# Fitting a nanobody to the protease Prp

How does a binder cover greasy side chains without stranding the charged and polar groups beside them? That is the problem posed by this site on the ribosomal processing cysteine protease Prp from Thermanaerovibrio, where helices, strands and loops form a chemically mixed surface.

Target sequence: MTRVTFFFKGGLIVGFEAVGHSGAAARGEDVVCAAVSTLLQALELGMIQVVGVKNPDFQVDPRKPLRRMVWGQLEGEGWRVLVETVRLSLKSLASSYPKYIVVSEVERNDLSF

Starting nanobody: QVQLQESGGGLVQAGGSLRLSCAASGYTISNYDMGWYRQAPGKEREFVAAIYYLGITNYADSVKGRFTISRDNAKNTVYLQMNSLKPEDTAVYYCAAFSLFDISAAYWGQGTQVTVSS

Here is the predicted structure of the unmutated complex.
Amino acid sequence: MTRVTFFFKGGLIVGFEAVGHSGAAARGEDVVCAAVSTLLQALELGMIQVVGVKNPDFQVDPRKPLRRMVWGQLEGEGWRVLVETVRLSLKSLASSYPKYIVVSEVERNDLSF
Amino acid sequence: QVQLQESGGGLVQAGGSLRLSCAASGYTISNYDMGWYRQAPGKEREFVAAIYYLGITNYADSVKGRFTISRDNAKNTVYLQMNSLKPEDTAVYYCAAFSLFDISAAYWGQGTQVTVSS
């Protein structure tokens, strides 16, 4: 099971964390993992190279495994369209493949930028 | 099958330098996140440095300013330049590759020993 959590602060999405399962993915599950990974990398690419976020808190830990990016509070609307498109796409995947992916949202008023 | 082979380890005096190499076969590194980890005897494997796709780099606090990770896509190789080495840098250094399309998958090299004498 892959768990994707979006972090909210002040009503805005400020980051995400994705945690996969330990060990090798089962057959069939690898297709869902590839779809999740592609969507999250599109989000990362869009934030860094299109929106222009300069210093995100970006972490990868292969032991969990974990992938995390926090971009903080941003101005404008373009980044919100990007984030919502990916979030809704992941929720649609979770609806179709609830055995393999869950999407959550959490308030993180403790995050500092 | 992805395979990683580290090289460039050895014995060096404190204050010295080494350059580690990690040659990849079975895939092209340009689209992977790549990293270096190290394990001292009796300790857990710890993060040293990473170079992510798009060129973002990250370093452990203990090595910032002394170590530099880099990538040569033409040679399919990742490097760790280690300067101002200290005895506490003594460890087995492992190269790792992280799949862009399966966040649950990582590939590890066999490791190369770095020993820093005081």

Every complex here is a computed model, so every binding outcome is a prediction rather than a measurement. Numbering runs sequentially along each chain, and target residues are introduced with "Prp". Each variant is built from and compared with the reference, the best design so far.

1. What happens with Asp33 to Ser in CDR1, Tyr53 to Val in CDR2, and Leu100 to Lys and Phe101 to Leu in CDR3? The starting nanobody has no dependable placement on Prp, so these loops' contacts are unknown. Result: predicted binding is reduced. The variant has no clear placement either, leaving the drop unexplained.

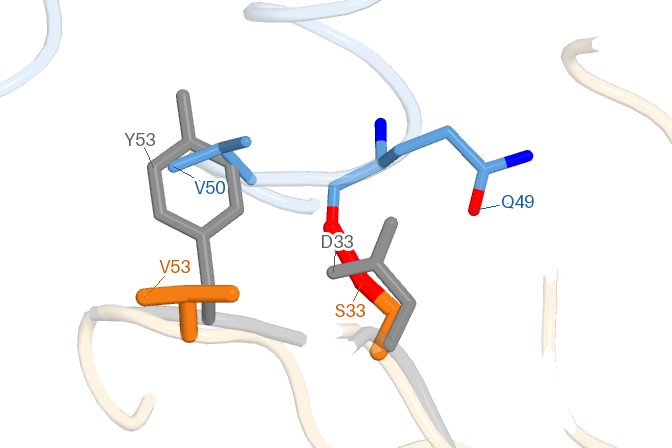
Tyr53 to Val and Asp33 to Ser near Prp Gln49 and Val50, with old side chains gray, new ones orange and target residues blue. Dashes in these pictures mark polar contacts in a single prediction; a bond that most other predictions lack is treated as absent in the text.

2. What about Tyr52 to Gln alone, in CDR2, again with no known starting contacts? Result: the modelled interface improves, and this becomes the reference. The nanobody now takes a definite position, with Gln52 hydrogen bonding to Prp Glu44 and resting against Prp Phe58. A slender amide may suit this junction of acid and aromatic ring better than a bulky phenol.

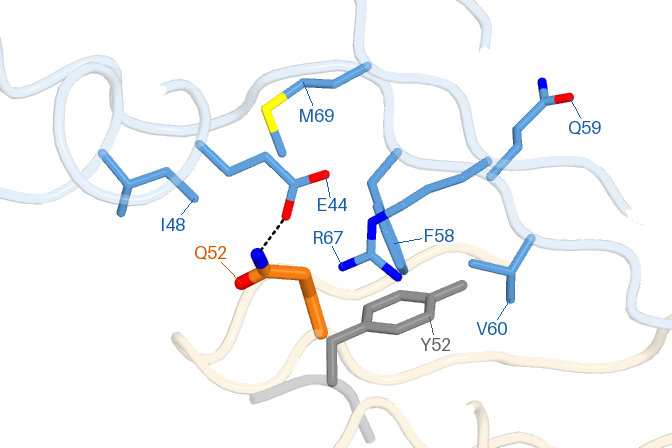
Tyr52 to Gln among Prp Glu44, Ile48, Phe58 and Met69.

3. How do Asp33 to His, Leu54 to Ile, Phe98 to Arg and Phe101 to Asp fare together? Asp33 forms a salt bridge with Prp Arg67, Leu54 lies against the helix at Prp Leu45 and Ile48, Phe98 covers Prp Val60 and Pro62, and Phe101's backbone bonds to Prp Ser37. Result: the set is predicted to be harmful. The placement becomes uncertain, possibly because charges replacing rings are costly to bury.

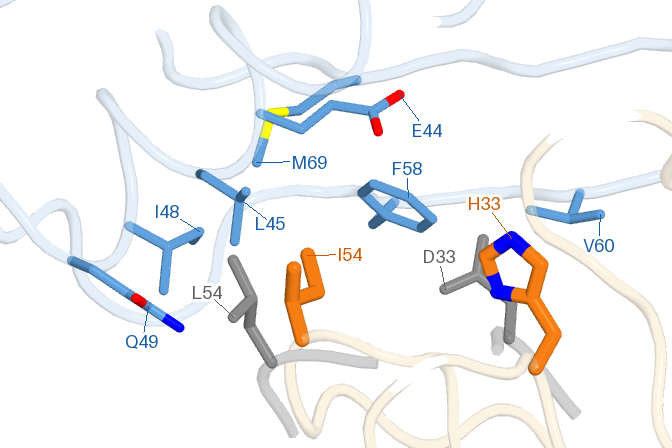
Leu54 to Ile and Asp33 to His, with Prp Leu45, Ile48 and Phe58.

4. What follows from Asn58 to Tyr, Leu100 to Asn, Asp102 to Ser and Ala106 to Ile? Asn58 hydrogen bonds to the backbone of Prp Phe58, Leu100 meets Prp Gln41, Asp102 grazes Prp Cys33, and Ala106 sits against Prp Pro62. Result: the modelled interface deteriorates sharply. No reliable complex forms; a lost hydrogen bond or crowding at the proline could contribute.

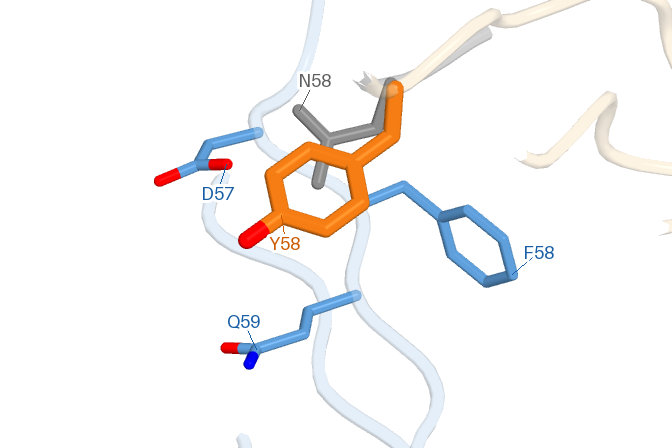
Asn58 to Tyr beside Prp Asp57, Phe58 and Gln59.

5. What do the aromatic swaps Tyr53 to Trp and Phe101 to Tyr change? Tyr53 only brushes the helix around Prp Glu44, while Phe101 has its backbone bond to Prp Ser37. Result: predicted binding is improved, and both swaps join the reference. Trp53 leans on Prp Gln41 and Leu45 and hydrogen bonds to Prp Glu44, whereas Tyr101 makes only light contact. The indole, a broad ring with an NH donor, is the likelier contributor, though this variant cannot separate the two.

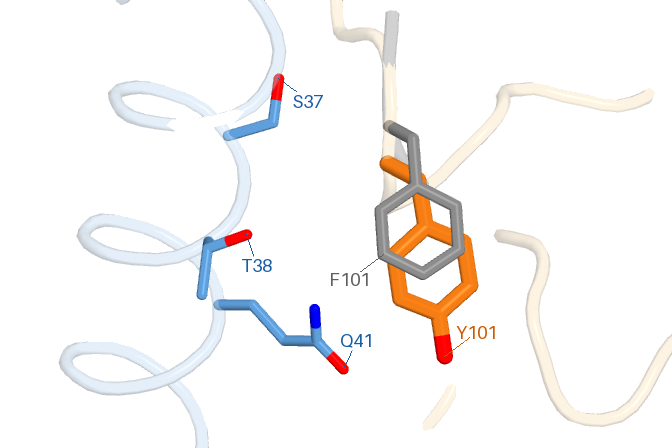
Phe101 to Tyr beside Prp Ser37, Thr38 and Gln41.

6. Does Ser104 to Ala matter? This CDR3 serine nestles against Prp Gly20 and hydrogen bonds to the backbone and side chain of Prp His21. Result: the swap is predicted to be harmful. Ala104 merely skims that loop, and neighboring Ile103 shifts from Prp Gly20 and Ser37 to Prp Ala18. The hydroxyl appears to steady this particular version of CDR3.

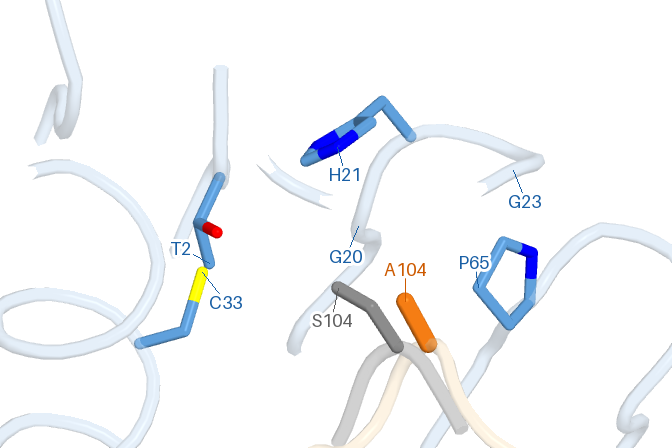
Ser104 to Ala near Prp Gly20, His21 and Gly23.

7. What is the effect of Asp33 to Thr, Leu54 to Met, Asn58 to Ile and Asp102 to Tyr? Asp33 pairs with Prp Arg67, Leu54 contacts Prp Leu45 and Ile48, Asn58 bonds to Prp Phe58, and Asp102 grazes Prp His21. Result: predicted binding is greatly reduced. The model settles on no clear arrangement, so the loss cannot be traced to one swap.

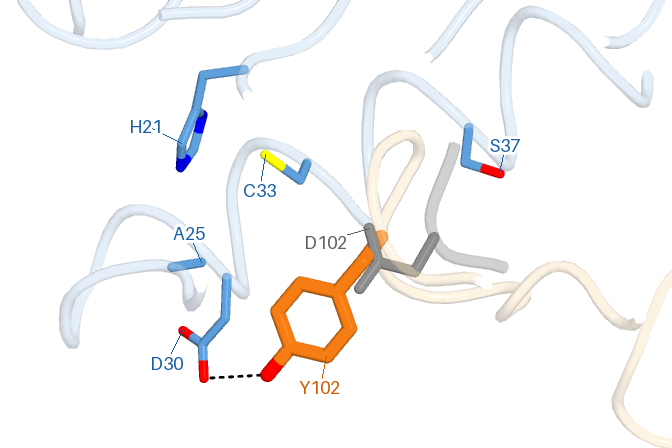
Asp102 to Tyr near Prp His21, Cys33 and Ser37.

8. What if an acid moves between loops, through Asp33 to Gln and Ser99 to Asp? Asp33 touches Prp Phe58 and pairs with Prp Arg67, but also lies near the like-charged Prp Glu44. Ser99 just reaches the same arginine. Result: the modelled interface deteriorates badly. No trustworthy placement remains, suggesting that the new acid cannot stand in for Asp33.

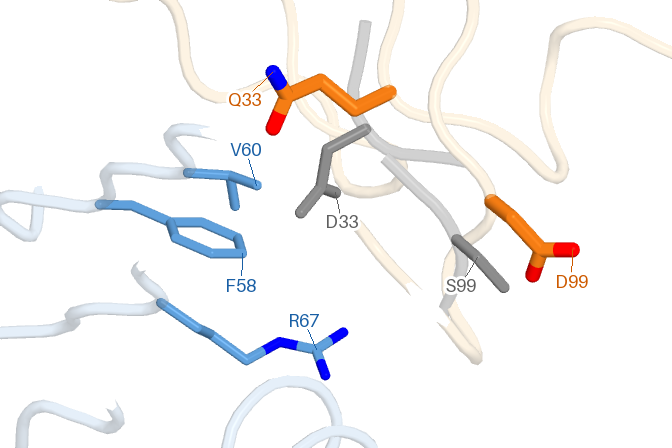
Asp33 to Gln and Ser99 to Asp, with Prp Phe58, Val60 and Arg67.

9. Where do Asp33 to Glu, Gln52 to Met, Asn58 to Arg and Tyr101 to Gln lead? The first three surround Prp Phe58, each also making a polar link to the target, while Tyr101 lies loosely by Prp Ser37. Result: the combination is predicted to be very harmful. Its position is unresolved, perhaps because so much changes around one ring.

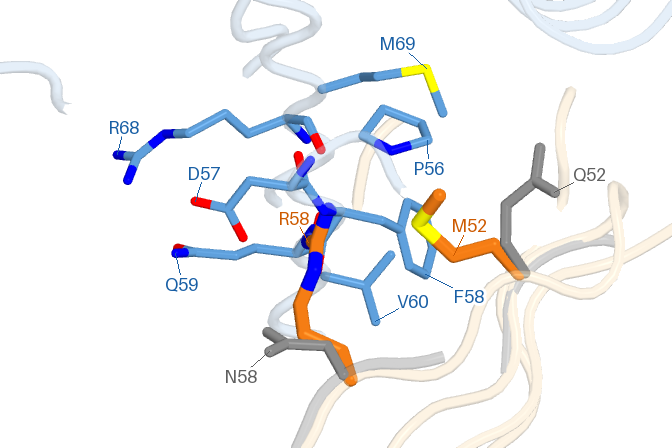
Gln52 to Met and Asn58 to Arg around Prp Asp57, Phe58 and Met69.

10. What comes of Thr28 to Ser, Phe98 to Gln, Ser99 to Asp and Ser104 to Ala? Thr28, in CDR1, has no lasting contact, Phe98 covers Prp Val60 through Pro62, Ser99 brushes Prp Arg67, and Ser104 bonds to Prp His21. Result: predicted binding is greatly improved, and all four enter the reference. Ser28 and Asp99 make no steady contact, Gln98 touches lightly, and Ala104 rests on Prp Gly20. Framework Tyr37 now meets Prp Val60 and Asp61, while Asp33 loses both its salt bridge and its closeness to Prp Glu44. Removing the Phe98 ring may let the nanobody reseat, but no swap is isolated. Notably, Ala104 is unfavorable alone yet acceptable in this company.

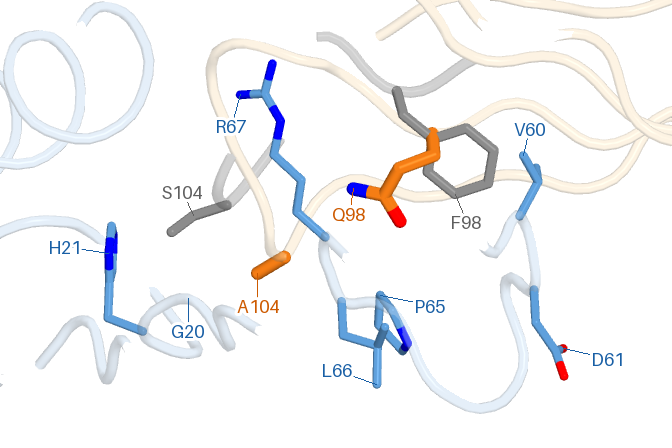
Ser104 to Ala and Phe98 to Gln, with Prp Gly20, His21, Val60 and Pro65.

11. How does the nonpolar swap Gln52 to Ile play out? Gln52's steady contact is now with Prp Phe58. Result: the modelled interface deteriorates markedly. Ile52 still touches that ring, but Ala50 loses it, and Tyr37 slides from Prp Val60 and Asp61 to Prp Pro62. The Asp33 salt bridge returns without compensating. Glutamine's shape and polar tip probably help set how the whole nanobody sits.

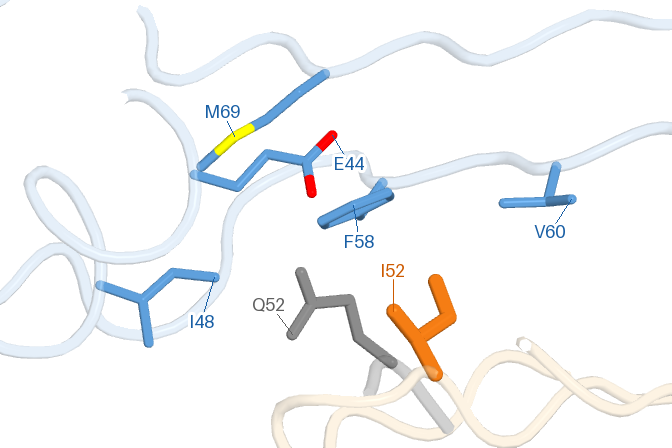
Gln52 to Ile among Prp Glu44, Phe58 and Val60.

12. What does Tyr101 to Phe do? Tyr101 now lies against Prp Gln41 and hydrogen bonds to it, while its backbone bonds to Prp Ser37. Result: predicted binding is essentially unchanged, and the reference keeps Tyr. Phe101 preserves the packing and the backbone bond, so the hydroxyl seems dispensable.

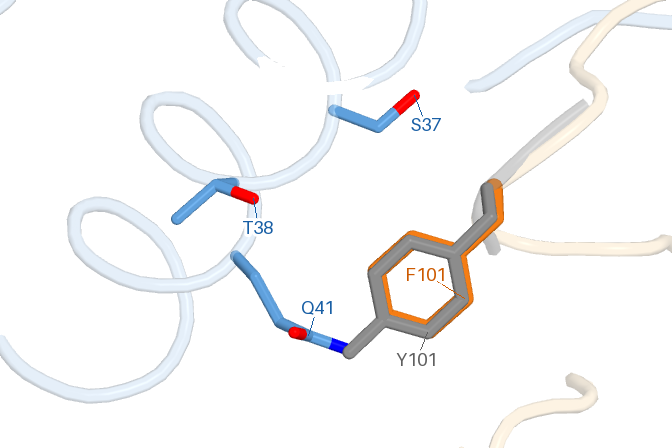
Tyr101 to Phe beside Prp Ser37, Thr38 and Gln41.

13. And Gln52 to Asn, Ile56 to Trp, Ala96 to Asp and Tyr101 to Phe together? Gln52 touches Prp Phe58, Ile56 fits among Prp Ile48, Pro56 and Phe58, Ala96 meets Prp Pro62, and Tyr101 contacts Prp Gln41. Result: these swaps are predicted to be strongly harmful. No convincing complex emerges. Since Phe101 is harmless alone, suspicion falls on the shortened amide, the bulky indole or the charge beside proline.

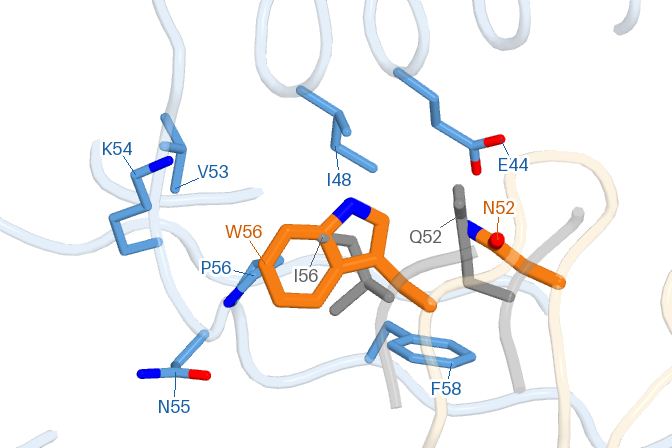
Ile56 to Trp and Gln52 to Asn, with Prp Glu44, Ile48, Pro56 and Phe58.

14. What if CDR2 trades polarity, with Gln52 to Leu and Ile56 to Asp? Both residues touch Prp Phe58, and Ile56 also reaches Prp Ile48 and Pro56. Result: predicted binding is much reduced. Leu52 keeps the ring contact, but Asp56 retains only Prp Ile48, and Trp53 loses its bond to Prp Glu44. A carboxylate likely suits this greasy patch poorly, although losing Gln52 may matter as much.

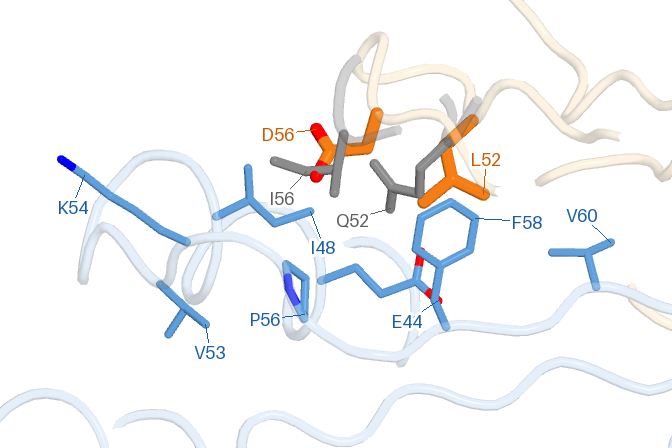
Ile56 to Asp and Gln52 to Leu near Prp Ile48, Pro56 and Phe58.

15. How do Ile56 to Leu and Ile103 to Arg compare? Ile56 occupies its nonpolar patch, and Ile103 lies across Prp Ala18, Val19, Gly20, Leu66 and Arg67. Result: the modelled interface deteriorates severely. Leu56 keeps the same partners. Arg103 hydrogen bonds to the backbone of Prp Ala18, Gly20 and Pro65, but brings positive charge close to Prp Arg67. Repulsion and charge burial plausibly outweigh the new bonds.

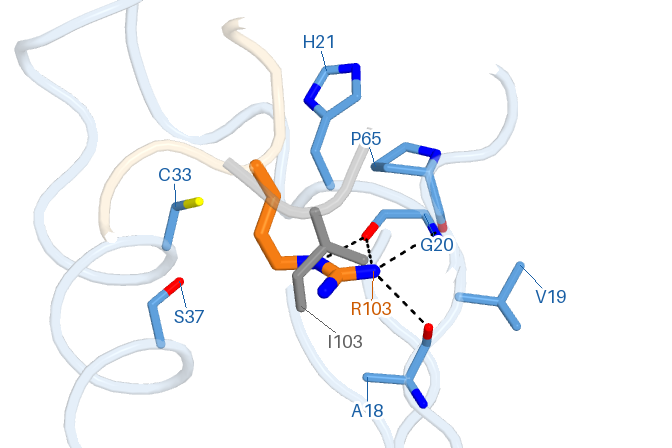
Ile103 to Arg among Prp Ala18, Gly20, His21 and Pro65.

16. What happens with Leu100 to Phe and Asp102 to Ser? Leu100 rests on Prp Arg67 and bonds through its backbone to Prp Ser37 and Arg67, while Asp102 grazes Prp Ser37. Result: predicted binding is substantially reduced. Phe100 contacts Prp Gln41 instead, without those backbone bonds, and Tyr101 loses its packing there and its bond to Prp Ser37. Ser102 remains peripheral, so the likelier cause is the larger ring displacing its neighbor.

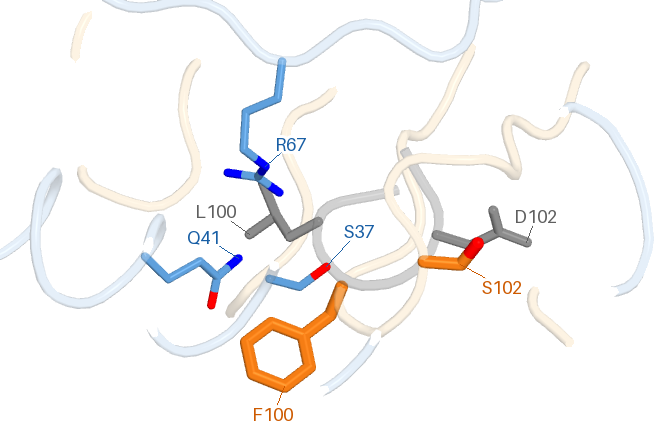
Leu100 to Phe and Asp102 to Ser, with Prp Ser37, Gln41 and Arg67.

The best design overall is variant 10, with a confidently modelled interface and predicted binding far above the start. It carries Thr28 to Ser, Tyr52 to Gln, Tyr53 to Trp, Phe98 to Gln, Ser99 to Asp, Phe101 to Tyr and Ser104 to Ala.

Final sequence: QVQLQESGGGLVQAGGSLRLSCAASGYSISNYDMGWYRQAPGKEREFVAAIQWLGITNYADSVKGRFTISRDNAKNTVYLQMNSLKPEDTAVYYCAAQDLYDIAAAYWGQGTQVTVSS

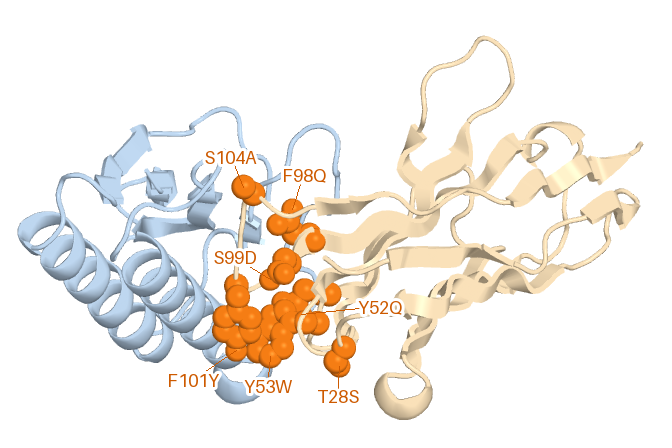
The final complex, with Prp pale blue, the nanobody pale orange and side chains that differ from the start as orange spheres.

What does Prp want from a binder? The predictions favor nonpolar packing edged with well-placed hydrogen bonds. In CDR2, that means Gln52 beside Prp Phe58, an aromatic donor such as Trp53 facing Prp Glu44, and aliphatic Leu54 and Ile56 around Prp Ile48. In CDR3, it means Leu100 and either Tyr or Phe at 101, their backbones bonded to Prp Ser37, with hydrophobic Ile103 across the strands. Small Ala96 and Ala106 join framework Tyr37 and Trp108 along the loop around Prp Pro62.

The models disfavor replacing Gln52, even with a residue that keeps its packing. Less certainly, because the swaps come in groups, they disfavor charge at binder positions 56, 96 and 103, large rings at 56 and 100, and replacing Asp33 or Asn58. An extra salt bridge or hydrogen bond appears to be worth little if the surrounding interface shifts out of place.